The target is a YlxR domain-containing protein from Mycoplasmatota: MKTETKRKCFISNEFYSTQELLRFNYNKKTNEIVLDLNNELKGRGAYFYPTQTNWNLIVKNKGLNRAFRTNVSRETYTKISEQLEELKCLK

The starting antibody Fv, numbered sequentially along each chain, is: VH: QVQLVQSGAEVKKPGASVKVSCKAFGYTFTGHLIHWVRQAPGQGLEWVGWIDPEDGETNYAQKFQGRVTMTRDTSISTAYMELSRLRSDDTAVYYCARFQYSPTTLTITVYWGQGTMVTVSS VL: DIQMTQSPSSVSASVGDRVTIACRASQSLIINLNWYQQRPGKAPQLLIYAALLLASGVPSRFSGSGSGTDFTLTINSLQPEDFATYYCQQVASPPKTFGGGTKLEIK

The two are predicted to dock like this:
Amino acid sequence: MKTETKRKCFISNEFYSTQELLRFNYNKKTNEIVLDLNNELKGRGAYFYPTQTNWNLIVKNKGLNRAFRTNVSRETYTKISEQLEELKCLK
Amino acid sequence: QVQLVQSGAEVKKPGASVKVSCKAFGYTFTGHLIHWVRQAPGQGLEWVGWIDPEDGETNYAQKFQGRVTMTRDTSISTAYMELSRLRSDDTAVYYCARFQYSPTTLTITVYWGQGTMVTVSS
Amino acid sequence: DIQMTQSPSSVSASVGDRVTIACRASQSLIINLNWYQQRPGKAPQLLIYAALLLASGVPSRFSGSGSGTDFTLTINSLQPEDFATYYCQQVASPPKTFGGGTKLEIK
Repeated sequence: MKTETKRKCFISNEFYSTQELLRFNYNKKTNEIVLDLNNELKGRGAYFYPTQTNWNLIVKNKGLNRAFRTNVSRETYTKISEQLEELKCLK
Repeated sequence: QVQLVQSGAEVKKPGASVKVSCKAFGYTFTGHLIHWVRQAPGQGLEWVGWIDPEDGETNYAQKFQGRVTMTRDTSISTAYMELSRLRSDDTAVYYCARFQYSPTTLTITVYWGQGTMVTVSS
Repeated sequence: DIQMTQSPSSVSASVGDRVTIACRASQSLIINLNWYQQRPGKAPQLLIYAALLLASGVPSRFSGSGSGTDFTLTINSLQPEDFATYYCQQVASPPKTFGGGTKLEIK
């Protein structure tokens, strides 16, 4: 049975169906954060509703640092920003 | 490098079961899901399910729920898909597949097994 | 479950032609869509991931586009090696369903 579970966008705290959200994956063993483009990575997840406003808030407020309780470099935020721009997926 | 090697072709009668193996090489077996996909002759691709080799967790397409069992043996880096109560429309090539994420380049690659033909005929 | 509908089911074209293949999802996706090329007797090969991005080694004559429910694969200036069957796959949630395929044949 496919789940119809709503999930919280970690920056806005609003709830959405899972298919409306992009998932970040944090691998504790390697300290790597990536967009989980196939929704199958096995690390700790954080979900966000992909708007420019939400992404701007994540960057401004170090949202990934808080979500994963780890230091996240400016390079990581820059790489993800570039990927999101390339994907043209921010509303 | 990364390689998935599957067991050989099988011929089965209706009502029997088949167990296809997929041996992984060149990576940490427990670190990635193994997907199973089948393709009947002249037909399209059909997702069967996945197994997480680390803990044995599975997810099956509804169509196969109750007839498919996916398992693994981590000591020999091998995943298995067993399909029971076979019927003629289960005749297909069965593939295992694994996705690769590169955290440095942020790219995806897919590795496929060579496929296993399963023929179900009376 | 998310159903994926591909069109056309087959297309006849000549070397040098531009071909567009469509894939429609029954529920809105963001970017969680892959495209595969399959030659007869071979396993599929990843062509495009995240709806837009070329897999490693894929020629630039291939491109992906689309959003929401409607996605397209475009092949500019067809080459002889491009005559194959093409599949989309949603990878947003299990079951990770494929489209029915589009067979591209030489005219």

All structures and binding outcomes here are computed predictions, untested by experiment.

## Candidate 1: light-chain I31W

Light-chain I31W makes the antibody less likely to bind, by the model. In CDR-L1, isoleucine rests against target L22, L87 and C89. Tryptophan trades L87 for P50, while neighbouring light-chain I30 loses target L21 and L22. The large ring probably crowds this hydrophobic patch. The starting design remains the incumbent, the best so far.

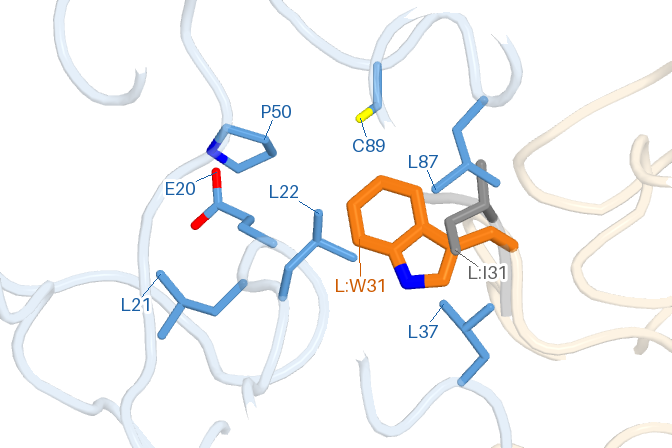
Light-chain I31W near target L22, P50, L87 and C89, with the old side chain gray, the new one orange and target residues blue. The close-ups each come from a single predicted structure, whose polar contacts are dashed; the text counts only contacts that most of the models share.

## Candidate 2: light-chain N32Q

With light-chain N32Q, the model rates binding more likely. This CDR-L1 asparagine hydrogen-bonds to the backbone of target L37, whereas glutamine bonds to that of L21. One extra methylene may let the same amide reach a better-placed partner. Elsewhere, heavy-chain H35 gains packing against target E40. The substitution is carried forward.

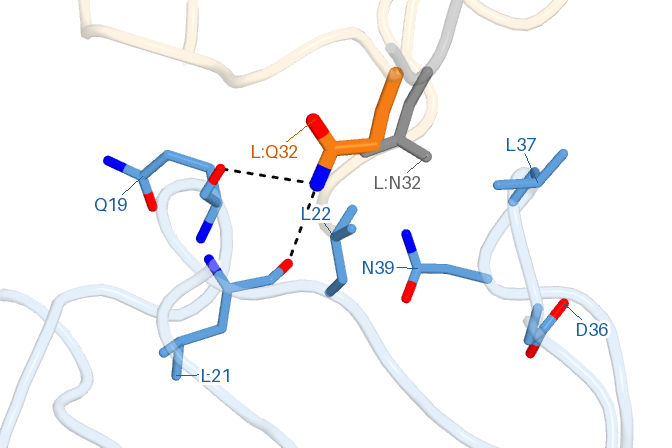
Light-chain N32Q among target Q19, L21, L37 and N39.

## Candidate 3: heavy-chain H35I, light-chain L53D

Pairing heavy-chain H35I with light-chain L53D lowers the predicted chance of binding. The CDR-H1 histidine hydrogen-bonds and packs with target E40, and isoleucine does neither. In CDR-L2, aspartate only grazes target L87, where leucine makes a nonpolar contact. Either loss could be responsible, and both substitutions are dropped.

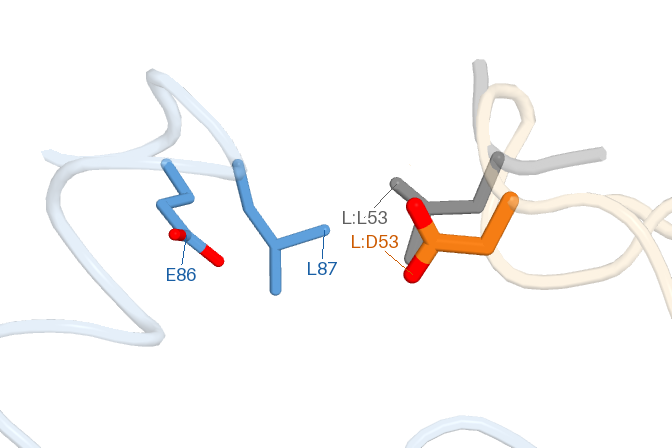
Light-chain L53D beside target E86 and L87.

## Candidate 4: heavy-chain L33W

Heavy-chain L33W leaves binding about as likely as before, by the model. Leucine in CDR-H1 touches target E40 and K42, while tryptophan keeps only E40. The bigger side chain seems to fit but finds no new partner, and the incumbent stays.

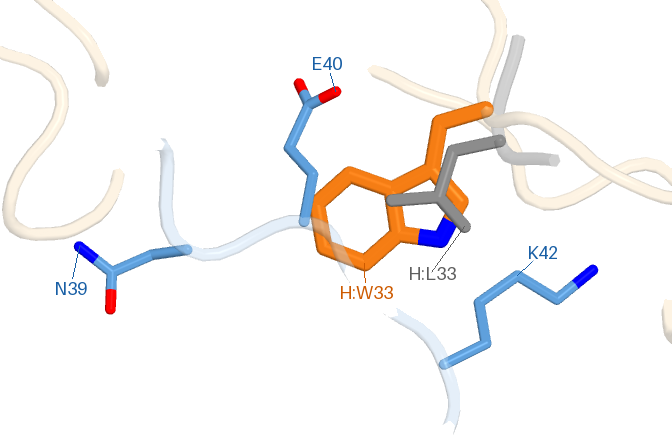
Heavy-chain L33W near target N39, E40 and K42.

## Candidate 5: heavy-chain D52A

The model sees little difference with heavy-chain D52A. Alanine in CDR-H2 still touches target K42 but cannot form aspartate's salt bridge, and heavy-chain T30 and E54 also lose their bonds to that lysine. However, heavy-chain E57 now pairs with it, and E54 turns to target K29. Nearby acids plausibly cover the loss. Aspartate is retained.

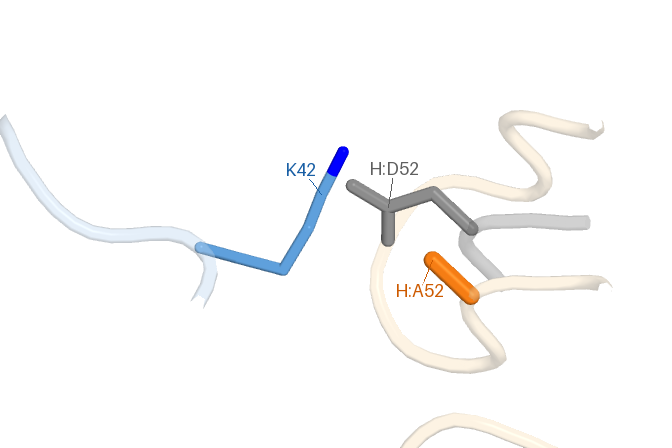
Heavy-chain D52A beside target K42.

## Candidate 6: light-chain Q32N and S93V

Together, light-chain Q32N and S93V are predicted to be about as likely to bind as the incumbent. Asparagine returns its hydrogen bond from the backbone of target L21 to L37. In CDR-L3, valine covers target T18 and Q19, where serine meets only T18. Since Q32N undoes an earlier gain, valine may be compensating. Neither is adopted.

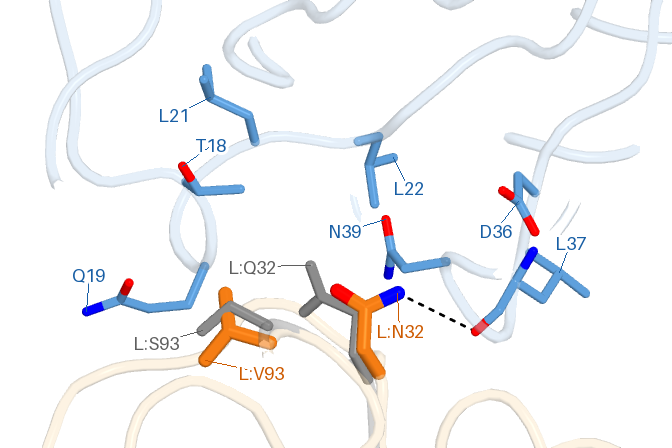
Light-chain Q32N and S93V with target T18, Q19, L21 and L37.

## Candidate 7: heavy-chain H32E, light-chain V91Q

A candidate carrying heavy-chain H32E and light-chain V91Q is less likely to bind, by the model. The CDR-H1 substitution removes only a faint contact with target K42. In CDR-L3, glutamine still lies against target N38, but valine's backbone hydrogen bond to N39 disappears. That looks the costlier loss, though the pair cannot be separated. Both are discarded.

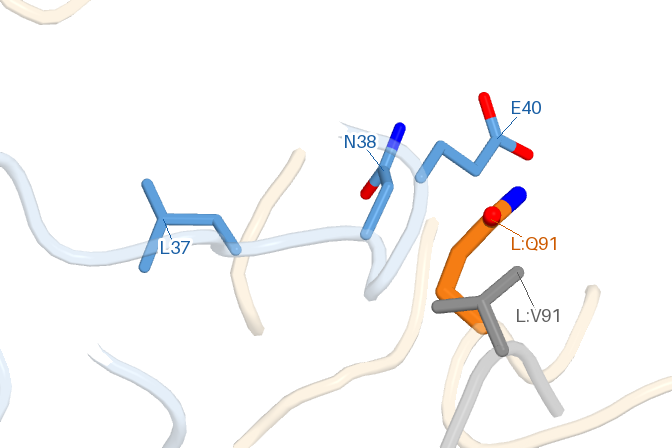
Light-chain V91Q near target L37, N38 and E40.

## Candidate 8: heavy-chain F99L, light-chain Q32N

Binding becomes less likely in the model when heavy-chain F99L accompanies light-chain Q32N. Leucine in CDR-H3 preserves phenylalanine's contacts with target N38 and E40, while asparagine again exchanges the backbone of target L21 for that of L37. Candidate 2 suggests that the shorter amide is the liability. The incumbent stands.

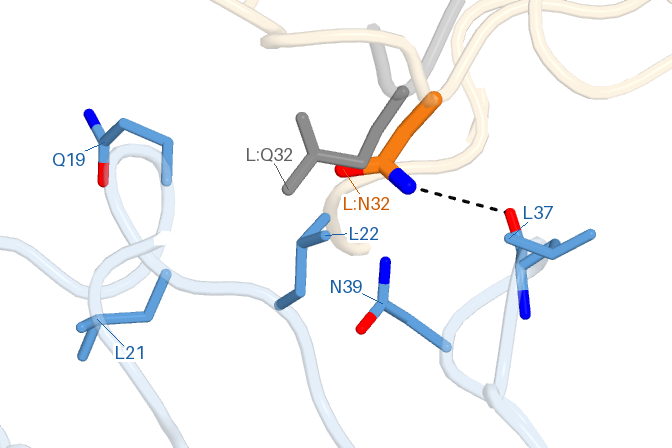
Light-chain Q32N among target Q19, L21, L37 and N39.

## Candidate 9: heavy-chain F99L

Alone, heavy-chain F99L hardly moves the predicted likelihood of binding. Both side chains sit against target N38 and E40, so an aromatic ring appears unnecessary here. This also points to light-chain Q32N as the main cost in the previous candidate. With nothing gained, phenylalanine stays.

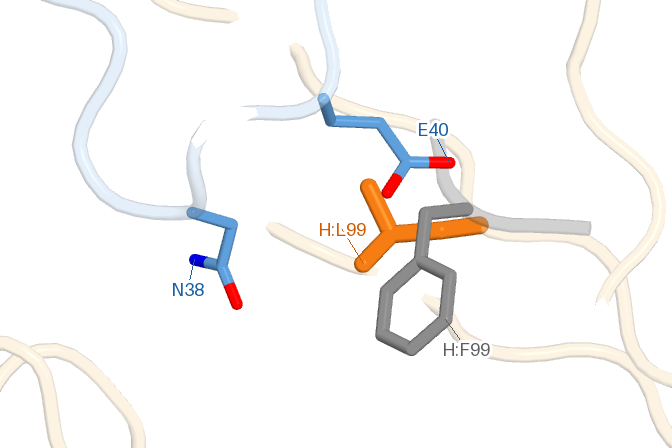
Heavy-chain F99L against target N38 and E40.

## Candidate 10: light-chain S93R

Light-chain S93R is roughly level with the incumbent in the model. Arginine replaces serine's contact with target T18 with a salt bridge to E4 and a hydrogen bond to Q19. Such bonds may only repay the cost of desolvating and ordering a long, charged side chain. It is not kept.

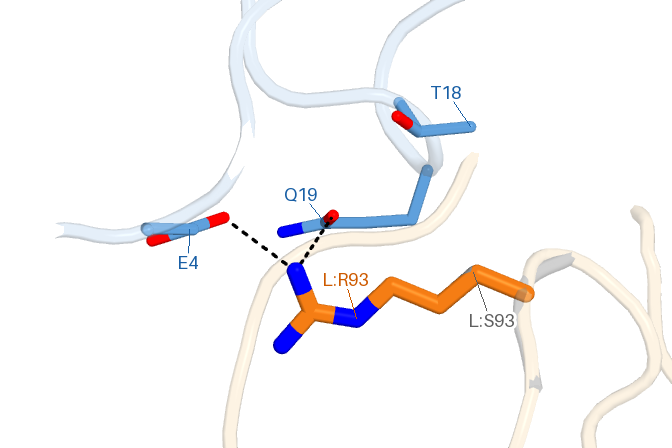
Light-chain S93R with target E4, T18 and Q19.

## Candidate 11: heavy-chain Y101D and L106F

Combining heavy-chain Y101D and L106F in CDR-H3 makes binding neither clearly more nor less likely, by the model. Aspartate loses tyrosine's hydrogen bond to the target L35 backbone and its packing with L35 and L37, and sits near the like-charged target D36. Phenylalanine adds target L37 to leucine's contacts with Q83 and L87. A loss and a gain may cancel, and neither substitution advances.

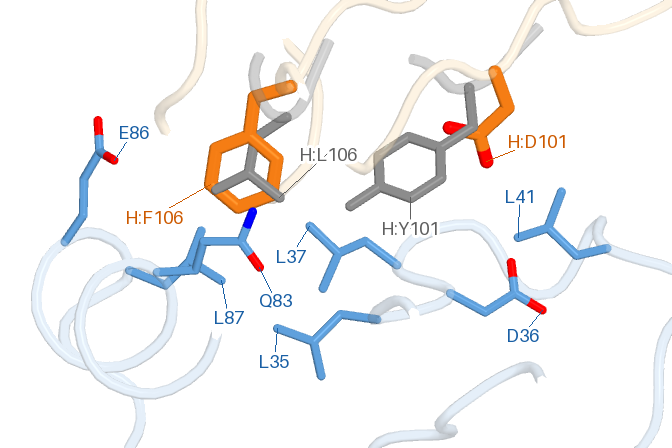
Heavy-chain Y101D and L106F near target L35, D36, L37, Q83 and L87.

## Candidate 12: heavy-chain H32W

The prediction is essentially unchanged by heavy-chain H32W. Histidine just brushes target K42, and tryptophan brushes L41 and K42. The position seems too peripheral for added bulk to matter, so histidine remains.

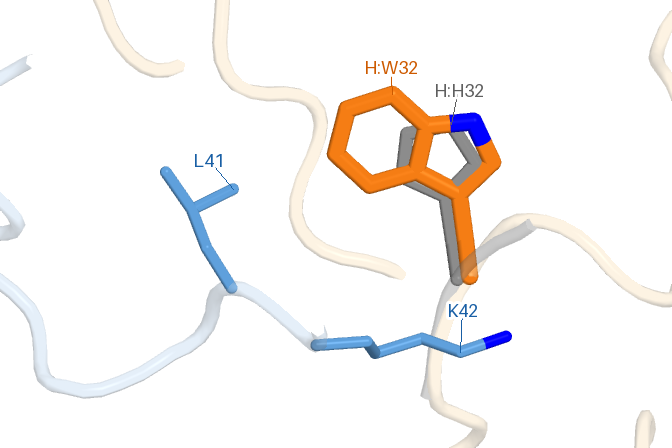
Heavy-chain H32W near target L41 and K42.

## Candidate 13: heavy-chain D52I, light-chain I31V

Heavy-chain D52I with light-chain I31V gives a design the model considers less likely to bind. The first substitution removes a salt bridge to target K42, and the second keeps target L87 but loses C89. Alanine has already shown that this bridge can be spared, so isoleucine's branched bulk or valine's shorter reach may matter more. Both are set aside.

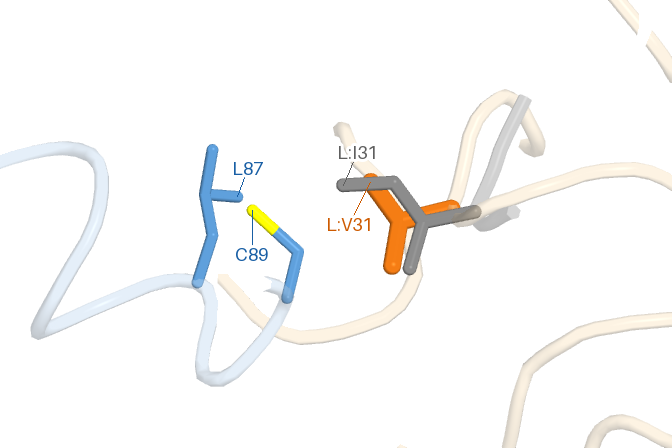
Light-chain I31V beside target L87 and C89.

## Candidate 14: heavy-chain P103L

With heavy-chain P103L, the modelled chance of binding holds steady. Leucine keeps this CDR-H3 proline's contact with target V34 but lacks its backbone hydrogen bond to Q83. Neither that bond nor the rigid ring appears essential. The incumbent is unchanged.

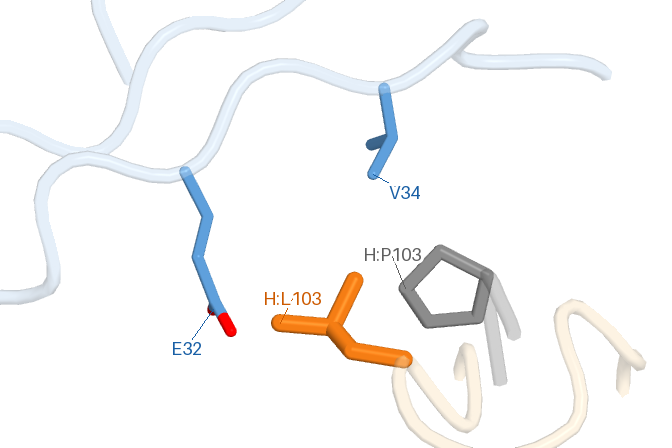
Heavy-chain P103L near target E32 and V34.

## Candidate 15: heavy-chain Y101Q

Heavy-chain Y101Q is more likely to bind than the incumbent, by the model. Tyrosine hydrogen-bonds to the backbone of target L35. Glutamine bonds to the backbones of both L35 and L37 while still touching L37 and L41. Its amide has separate donor and acceptor groups, which probably suits this accessible stretch of main chain. It joins light-chain N32Q in the incumbent.

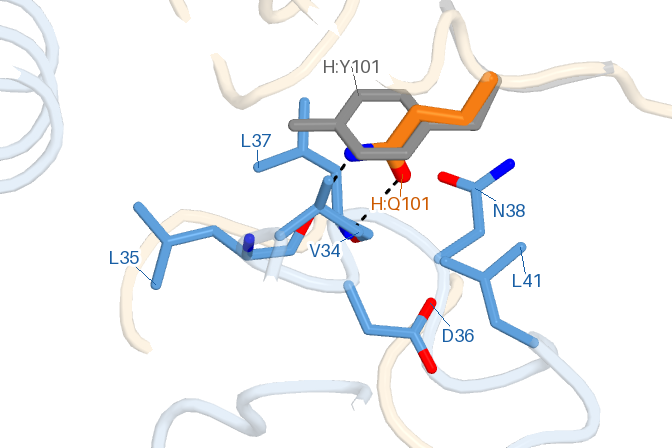
Heavy-chain Y101Q along target L35, D36, L37 and L41.

## Candidate 16: light-chain L52Q

Light-chain L52Q has little effect on how likely the model finds binding. In CDR-L2, leucine's packing against target L87 and K88 gives way to a hydrogen bond with the E86 backbone. The trade appears even, and leucine stays.

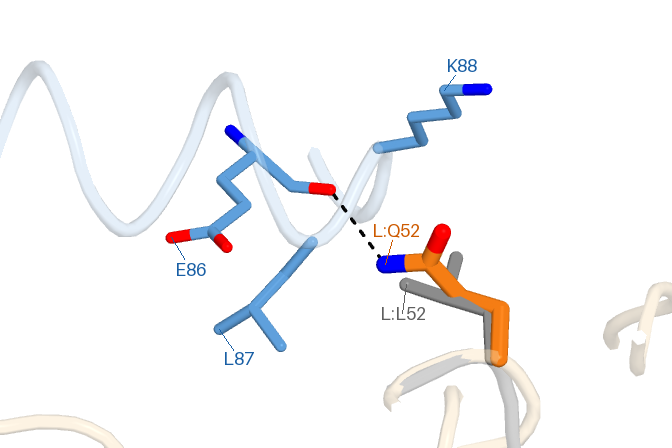
Light-chain L52Q beside target E86, L87 and K88.

## Candidate 17: heavy-chain T107E

After heavy-chain T107E, predicted binding is about as likely as before. Neither threonine nor glutamate makes a lasting target contact from this CDR-H3 position, which presumably explains the indifference. The substitution is left out.

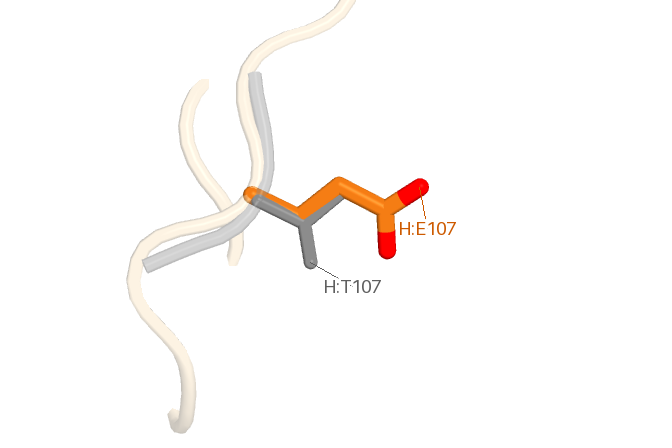
Heavy-chain T107E, with no target residue close enough to draw.

## Candidate 18: light-chain L29I and S93V

Light-chain L29I and S93V together make binding more likely, by the model. In CDR-L1, isoleucine loosens leucine's contact with target Q19. Valine settles against target T18 and Q19, where the incumbent's serine has no stable contact, and light-chain Q32 gains a hydrogen bond to the Q19 backbone. A benefit from valine would agree with candidate 6, but neither substitution is tested alone. Both are kept.

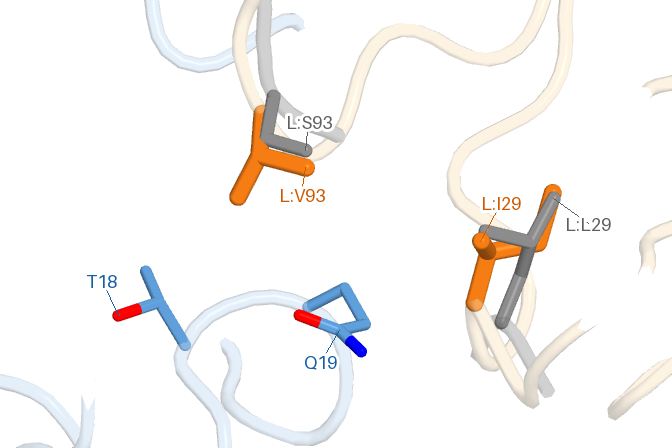
Light-chain L29I and S93V near target T18 and Q19.

## The resulting design

The best design overall is candidate 18, which carries heavy-chain Y101Q and light-chain L29I, N32Q and S93V. By the model, it is far more likely to bind than the start. Its sequence is: VH: QVQLVQSGAEVKKPGASVKVSCKAFGYTFTGHLIHWVRQAPGQGLEWVGWIDPEDGETNYAQKFQGRVTMTRDTSISTAYMELSRLRSDDTAVYYCARFQQSPTTLTITVYWGQGTMVTVSS VL: DIQMTQSPSSVSASVGDRVTIACRASQSIIIQLNWYQQRPGKAPQLLIYAALLLASGVPSRFSGSGSGTDFTLTINSLQPEDFATYYCQQVAVPPKTFGGGTKLEIK

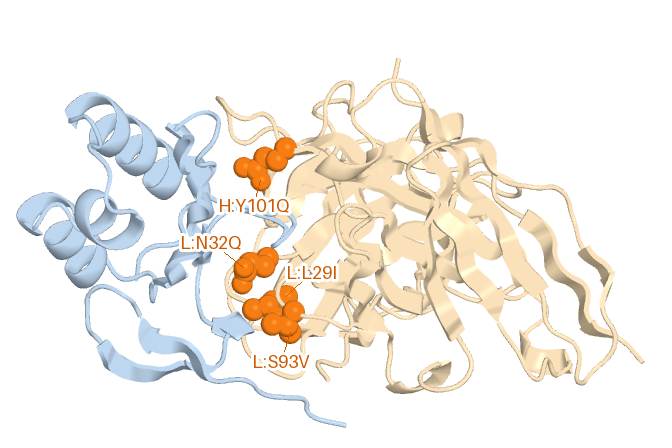
The whole final complex, with the target pale blue, the antibody pale orange and side chains that differ from the start as orange spheres.

Against this target, the predictions favor amides that reach the backbone: glutamine at light-chain 32 for target Q19 and L21, and at heavy-chain 101 for target L35 and L37. They also favor keeping the polar network around the target's N38 to K42 loop. Heavy-chain H35 and light-chain K96 engage target E40, the backbones of light-chain V91 and A92 bond to target N39, and CDR-H2 acids meet target K42, although heavy-chain D52 itself can be spared.

Around these bonds, the preferred design uses medium-sized nonpolar side chains. Light-chain I30 covers target L21, L22 and P50, light-chain V93 meets target T18 and Q19, and light-chain L53 and heavy-chain L106 lie against target L87.

The predictions argue against tryptophan at light-chain 31 and asparagine at light-chain 32. With less certainty, since they appear only in pairs, they also disfavor heavy-chain H32E, H35I and D52I and light-chain I31V, L53D and V91Q. Extra bulk at heavy-chain 32 or 33, or a new charge at light-chain 93 or heavy-chain 107, brings no predicted gain.